Engineer: A loop tryptophan stands out at this site on the target, a flavodoxin-like domain-containing protein from Acholeplasmatales. The binder is a 77-residue helical minibinder.

The target sequence is: MCMKKSLILYYTYDGNTEKVARIIKNQLNCDMESIKPIKEMQTKGFGKYFWGGTKVFMRKKPKLMKIVSDIPSYDVLLIGTPVWAWTMAPPIVSLLGLDSLKNKAVYFFYTHEGWPGKIEEKFQKLLNPSNQLIDSKGINRAKRTLEELEEEIVLWVQAMHL

The starting binder is: DEEEERAYLIEFAQDLIETYRDVMEDYRKAKASGKKDEELIAELRRNIKNVKAYIRAVAKELGVPEKLEKIVKEIEQ

The predicted pose of the binder on its target:
């Protein structure tokens, strides 16, 4: 009899998504890894980081730094992103395209400050169909701090029965 | 190269246009419900403004500001 092995994979820019990932990790006592884009591609082709007061990344699917965790060895993935431009951050789009991300039970969490667009539908569409999206959670920071939201996050994680 | 970059930017613009349709649809539904949730309406109005600003920025980078502005106005009808 094997216990299910869980891994949190997340992208964070300002630390908010990382704080949520840490709350989840503390509840599950599982592994955790931050997804990082390769910085060099930001200097070519897309020379503007801000367009007329908006923030747009240089590529929709940036190349990622090597992921240290052995994704094939995990049964459950918990994937986290900030909401950028009403969708998931580009490094998470790249993550979802990896060949190793298959046959997993998947949980999706996202940090946002108001209307997040149709992000759960977008995530589902990009997720390889060999995976099963079990549940999703939006962490809305528009009116509450992460401290105020921590109990809600803990309850969500406890309901997973992992 | 420039062709790959432009293709990505066009795809991003297409995504923003769909997002604009979505936020406008949600806004119209919220307004039609008889002003039951003023907080939601204000949130949607703010996001309408923000999505439009993103579309304008992408249109400028693509060199087609008036074409995308015309599409935005059509969606608002």
């Amino acid at each position: 009899m094997c216990m299910k092995k869980s891994l949190i994979l997340y992208y964070t820019y300002d630390g908010n998504t990382e704080k949520v990932a840490r709350i989840i990790k503390n509840q599950l006592n599982c592994d955790m890894e931050s997804i990082k884009p390769i910085k060099e591609m930001q200097t070519k082709g897309f020379g503007k980081y801000f367009w007329g007061g908006t923030k747009v990344f240089m590529r929709k699917k940036p190349k990622l730094m090597k992921i240290v965790s052995d994704i094939p060895s995990y049964d459950v993935l918990l994937i986290g992103t900030p909401v950028w431009a009403w969708t998931m951050a580009p490094p998470i789009v790249s993550l979802l395209g990896l060949d190793s991300l298959k046959n997993k039970a998947v949980y999706f969490f996202y940090t946002h400050e108001g209307w997040p667009g149709k992000i759960e539908e977008k995530f589902q569409k990009l997720l390889n169909p060999s995976n099963q999206l079990i549940d999703s959670k939006g962490i809305n920071r528009a009116k509450r701090t992460l401290e105020e939201l921590e109990e809600e996050i803990v309850l969500w994680v406890q309901a997973m029965h992992l | 190269d420039e062709e790959e970059e432009r293709a990505y930017l066009i795809e991003f613009a297409q995504d923003l246009i769909e997002t604009y349709r979505d936020v406008m649809e949600d806004y119209r539904k919220a307004k039609a419900s008889g002003k039951k949730d003023e907080e939601l309406i204000a949130e949607l109005r703010r996001n309408i403004k923000n999505v439009k600003a993103y579309i304008r920025a992408v249109a400028k980078e693509l060199g087609v500001p008036e074409k995308l502005e015309k599409i935005v106005k059509e969606i608002e009808q």

How do they meet?

Analyst: All structures and outcomes here are computed from models of the interface, not measured. That tryptophan is target W115, which meets binder T19, D22, V23 and D26 on helix 1 and E43, L44 and N47 on helix 2. Another target loop presents W86 to both helices.

Engineer: What does E18Q/Y54W do to the binder?

Analyst: E18 on helix 1 has no lasting target contact, while Y54 on helix 2 lies against target A85 and W86. The variant ranks higher and becomes the reference, the design that substitutions build on. The binder shifts, with W54 against target F50 and W86 and Q18 still uninvolved. A larger ring may suit this aromatic patch, though neither substitution is isolated.

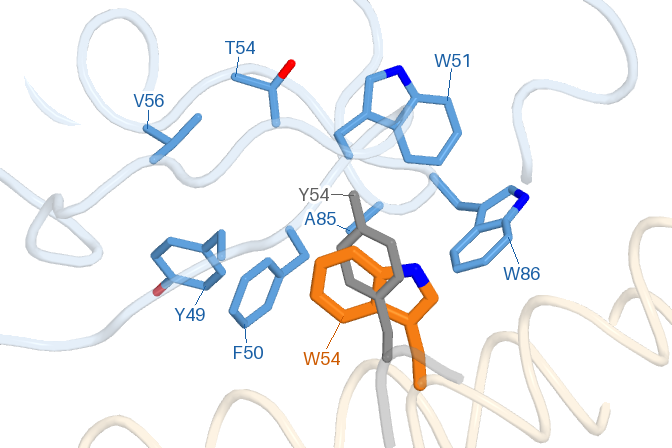
Y54W near target F50, W51, A85 and W86, with the old side chain gray, the new one orange and target residues blue. Here and below, any dashes link polar atoms that lie close in one sampled model; the description keeps to bonds found in a majority of the models.

Engineer: What about L16I/D22I, on helix 1?

Analyst: L16 rests on target W86, and D22 on target W115 and K118. Predicted affinity falls sharply, and the binder can no longer be placed reliably. Branching near the backbone may strain the helix, or the acid beside target K118 may be missed.

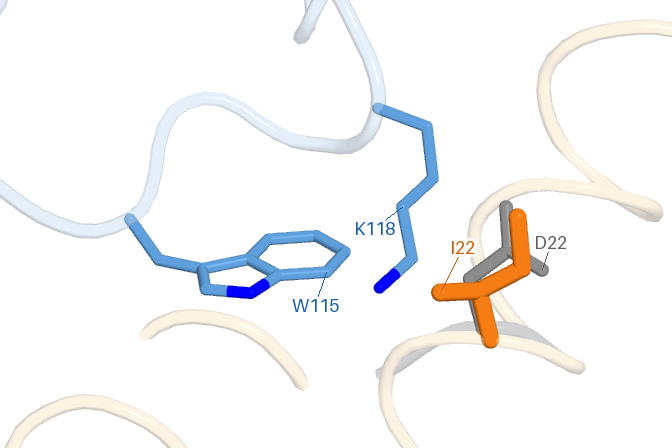
D22I overlaid on the earlier pose, beside target W115 and K118.

Engineer: And reversing charges on helix 1 with E5R/E11R?

Analyst: E5 grazes target G45 and F46, and E11 forms a salt bridge with target K60. The calculation strongly disfavors the pair and finds no dependable binding arrangement. Arginine facing lysine could be repulsive, but E5R may contribute too.

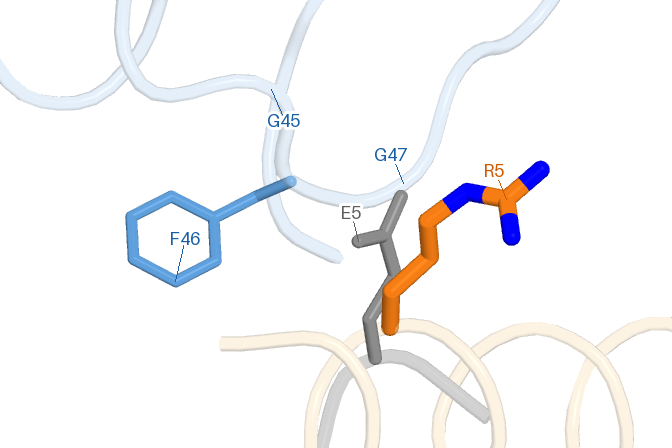
E5R overlaid on the earlier pose, near target G45, F46 and G47.

Engineer: How does D26Y/N50Y fare?

Analyst: D26 hydrogen-bonds to target W115 and pairs with the charge of target K118, while N50 on helix 2 contacts target W86. This is a much poorer predicted binder. In a shifted pose, Y26 only brushes W115, Y50 stays on W86, and binder D22 takes over the salt bridge. The lost hydrogen bond or the bulk of either ring could be responsible.

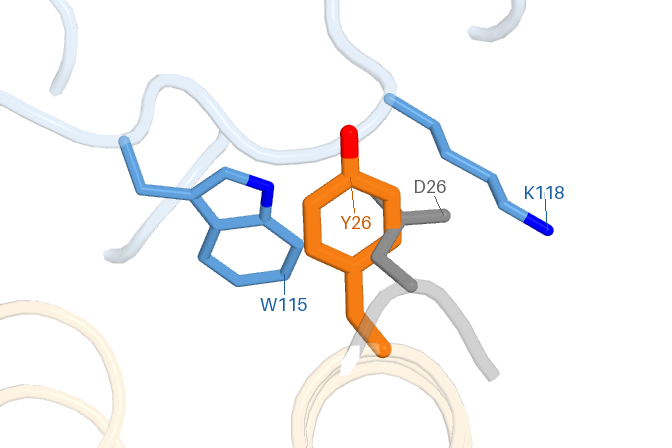
D26Y beside target W115 and K118.

Engineer: What happens with E4F/E11D?

Analyst: On helix 1, E4 lightly contacts target R59, and E11 has its bridge to target K60. The variant ranks far lower, with no trustworthy pose. Aspartate's shorter reach or an exposed phenylalanine might be costly, but there are no contacts to settle it.

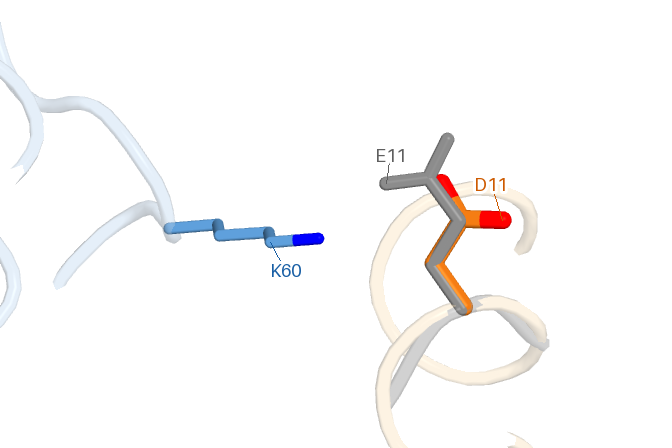
E11D overlaid on the earlier pose, with target K60.

Engineer: And E11R/L16F?

Analyst: These replace the binder's partners for target K60 and W86, respectively. Together they are predicted to weaken binding greatly, and the binder's placement becomes uncertain. Charge repulsion at K60 and crowding at W86 are both plausible.

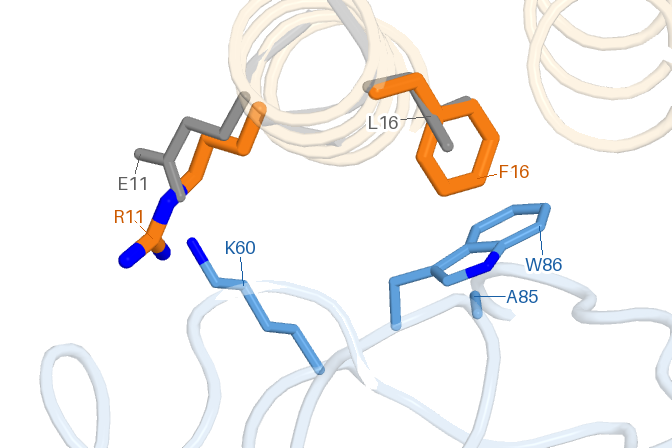
L16F and E11R overlaid on the earlier pose, with target K60, A85 and W86.

Engineer: What does L40W/E43T do on helix 2?

Analyst: L40 has no persistent target contact. E43 lies against target G114 and W115 and hydrogen-bonds to the latter's backbone. Predicted affinity rises, so both substitutions join E18Q/Y54W in the reference. W40 now meets target W115, and T43 sits against target G114. As the pose adjusts, W54 gains target A85, D26 loses its salt bridge to target K118, and binder E39 loses its packing against target K143. The added aromatic contact may outweigh those losses, and a compact threonine may fit well beside glycine, but the credit belongs to the pair.

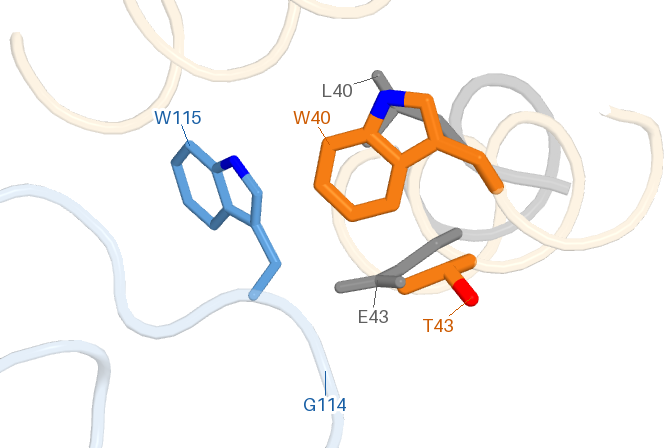
E43T and L40W with target G114 and W115.

Engineer: From there, what about E5R/D22E?

Analyst: E5 skims target G45 and F46, and D22 lies against target W115 and K118. The variant is disfavored by the calculation. The binder moves, leaving R5 just touching target M58, while E22 keeps the same partners. These contacts do not clearly explain the drop.

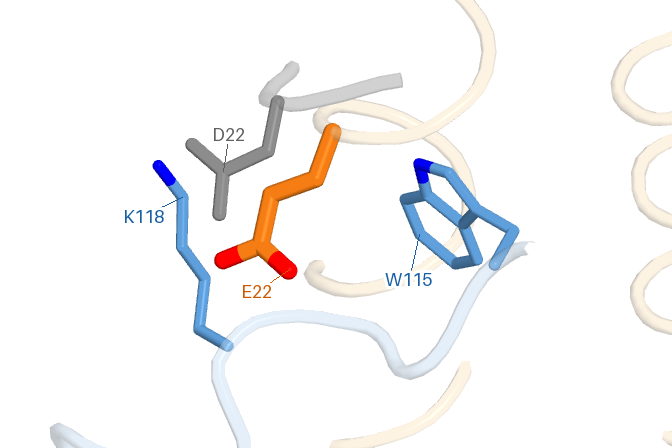
D22E beside target W115 and K118.

Engineer: How does K31M/W54T compare?

Analyst: K31 on helix 1 makes no regular target contact, whereas W54 spans target W51, A85 and W86. The ranking is about the same, and the reference stays. M31 remains uninvolved, and T54 hardly reaches W86. That suggests the large ring is dispensable in this background.

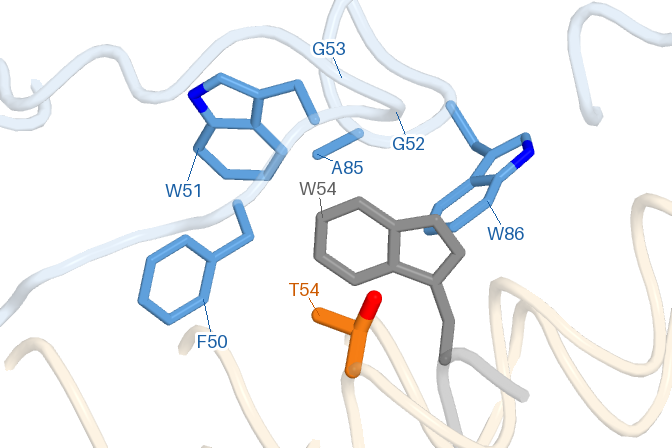
W54T near target F50, W51, A85 and W86.

Engineer: And N50K/W54T?

Analyst: N50 leans on target W86, which W54 also contacts along with target W51 and A85. Predicted affinity is essentially unchanged. K50 keeps the W86 contact, and T54 settles against target F50 and W86. Lysine's flexible hydrocarbon stem can probably lie along the ring in place of asparagine.

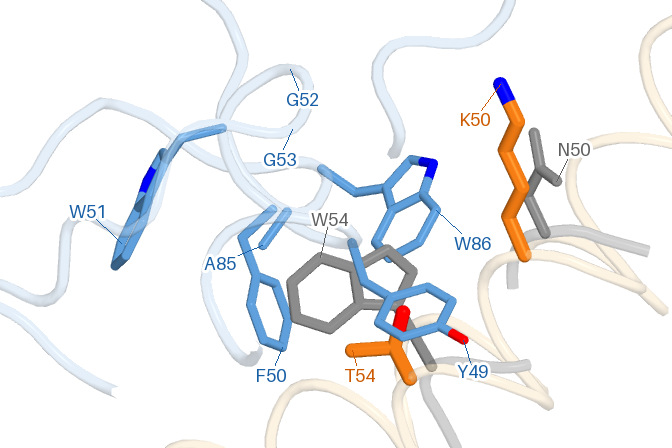
W54T and N50K near target F50, W51, A85 and W86.

Engineer: What comes of L16I/D22L?

Analyst: In the reference, L16 touches target W86, and D22 touches target W115 and K118. The result is a far poorer predicted binder. It repositions, with I16 on target A85, L22 on target W86 and W115, and binder L9 reaching target M58. The new hydrophobic contacts apparently cannot replace the original arrangement, though either substitution could be the cause.

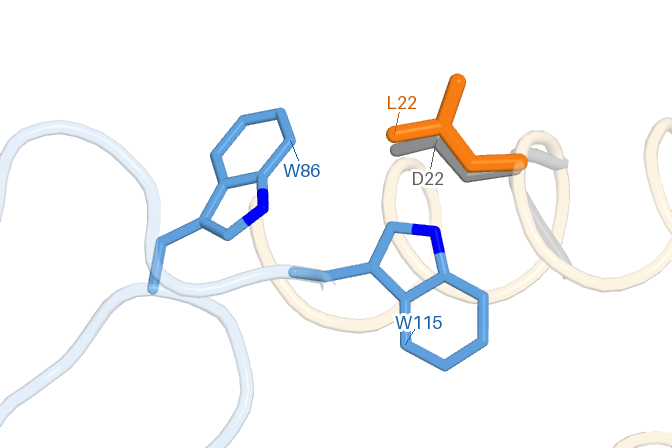
D22L near target W86 and W115, with the old binder overlaid on the new pose.

Engineer: What about R45E/N50K, on helix 2?

Analyst: R45 has no stable partner on the target, and N50 adjoins target W86. The calculation has no real preference between this variant and the reference. E45 stays out of contact and K50 again lies on W86, consistent with lysine being tolerated there.

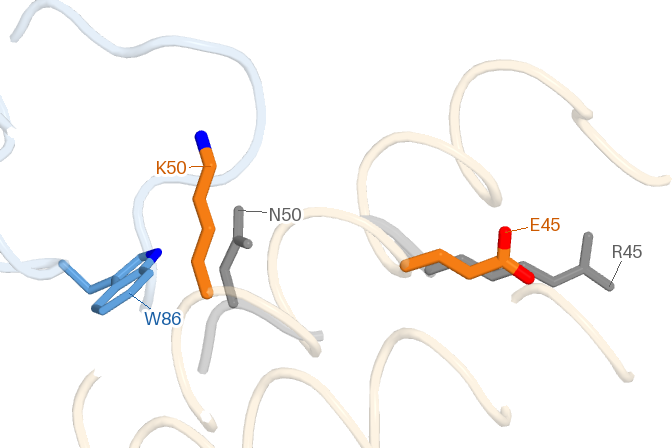
N50K and R45E, shown with target W86.

Engineer: And W54T/V72I?

Analyst: W54 covers target W51, A85 and W86, while V72 on helix 3 is outside the interface. The variant ranks about level with the reference. T54 contacts target F50 and W86, and I72 picks up nothing. Threonine again seems adequate at this patch.

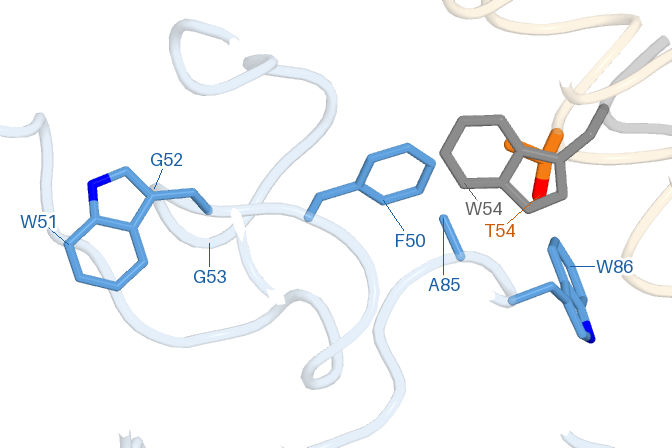
W54T alongside target F50, W51, A85 and W86.

Engineer: How does E25S/R45E fare?

Analyst: Neither E25 on helix 1 nor R45 on helix 2 consistently touches the target. Predicted affinity holds about steady. The replacements do not engage it either, which probably explains why the altered charges matter little.

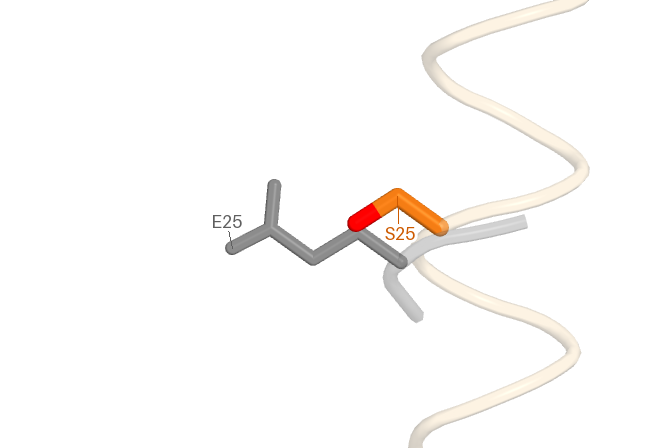
E25S, with no target residue close enough to draw.

Engineer: What happens with E11Y/D26E?

Analyst: E11 bridges to target K60, and D26 hydrogen-bonds to target W115. This is a comparable predicted binder, so it is not carried forward. Y11 lies against K60, E26 only grazes target W115 and K118, and W54 loses target A85. An aromatic ring can sit favorably against lysine, which may compensate. Neither original polar bond appears indispensable here.

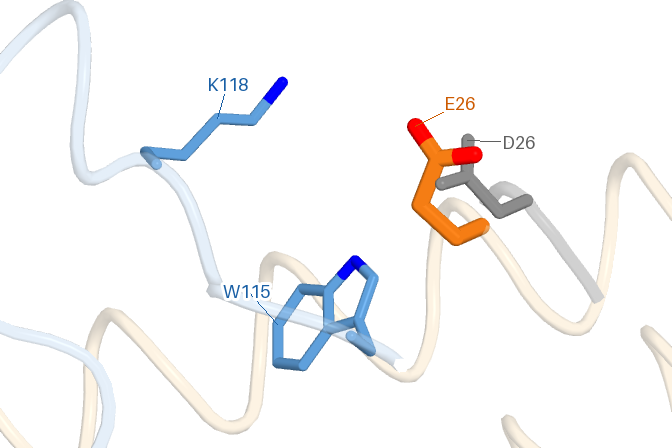
D26E beside target W115 and K118.

Engineer: And T43A/N47D, on helix 2?

Analyst: T43 sits against target G114, while N47 hydrogen-bonds to target W86 and rests on target W115. Predicted affinity falls steeply. A43 loses contact, and binder D15 loses a salt bridge to target K122, although D47 keeps asparagine's contacts and adds a hydrogen bond to the W115 backbone. Burying a charge between tryptophans may cost more than that bond returns, and the lost threonine contact may also count.

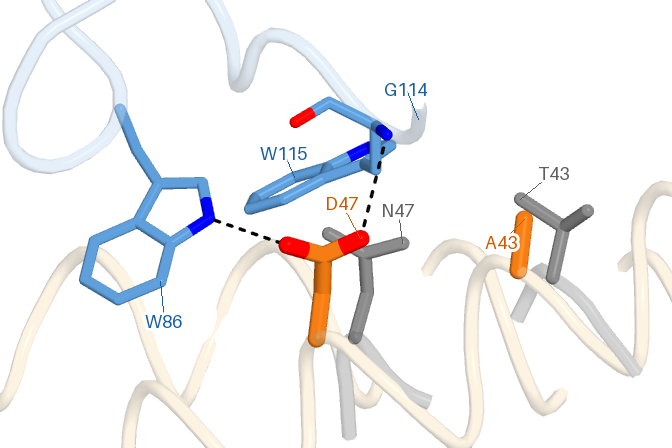
N47D and T43A with target W86, G114 and W115.

Engineer: Which design ranks highest overall?

Analyst: The one carrying E18Q/L40W/E43T/Y54W. It is a better predicted binder than the start, with a confidently modelled interface.

Its sequence is: DEEEERAYLIEFAQDLIQTYRDVMEDYRKAKASGKKDEEWIATLRRNIKNVKAWIRAVAKELGVPEKLEKIVKEIEQ

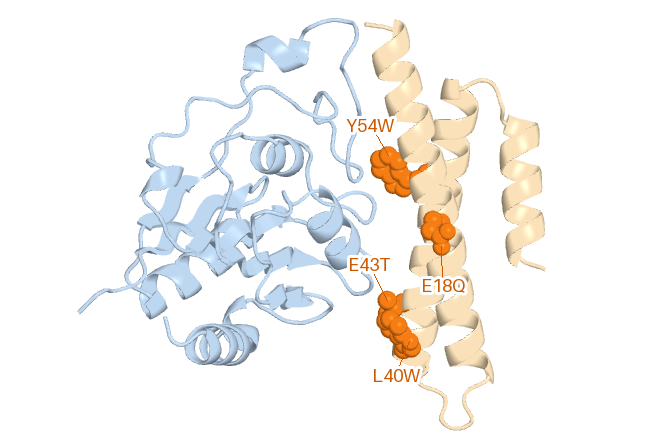
The final complex, with the target pale blue, the binder pale orange and side chains that differ from the start as orange spheres.

Engineer: What does this target want from a binder?

Analyst: The predictions favor enclosing its loop tryptophans in mostly uncharged side chains. Binder L16, T19, N50, V51 and W54 surround target W86, while binder T19, V23, W40 and L44 meet target W115. Binder N47 links both with a neutral amide. W40 with a compact T43 is favored as a pair, as is Q18 with W54, although threonine serves about as well at 54 in the final background.

Around that core, binder acids face target lysines: E11 at K60, D15 at K122, D22 at K118 and E39 at K143. There is some latitude, since binder Y11 with E26 is tolerated, as is lysine at 50, and the substitutions at noncontacting positions 25, 31, 45 and 72 make little apparent difference.

The warnings all come from paired substitutions, so individual blame is uncertain. On the binder, the predictions argue against arginine at 5, arginine or aspartate at 11, tyrosines at 26 and 50 together, replacing L16 or D22, and trimming T43 while putting a charge at 47.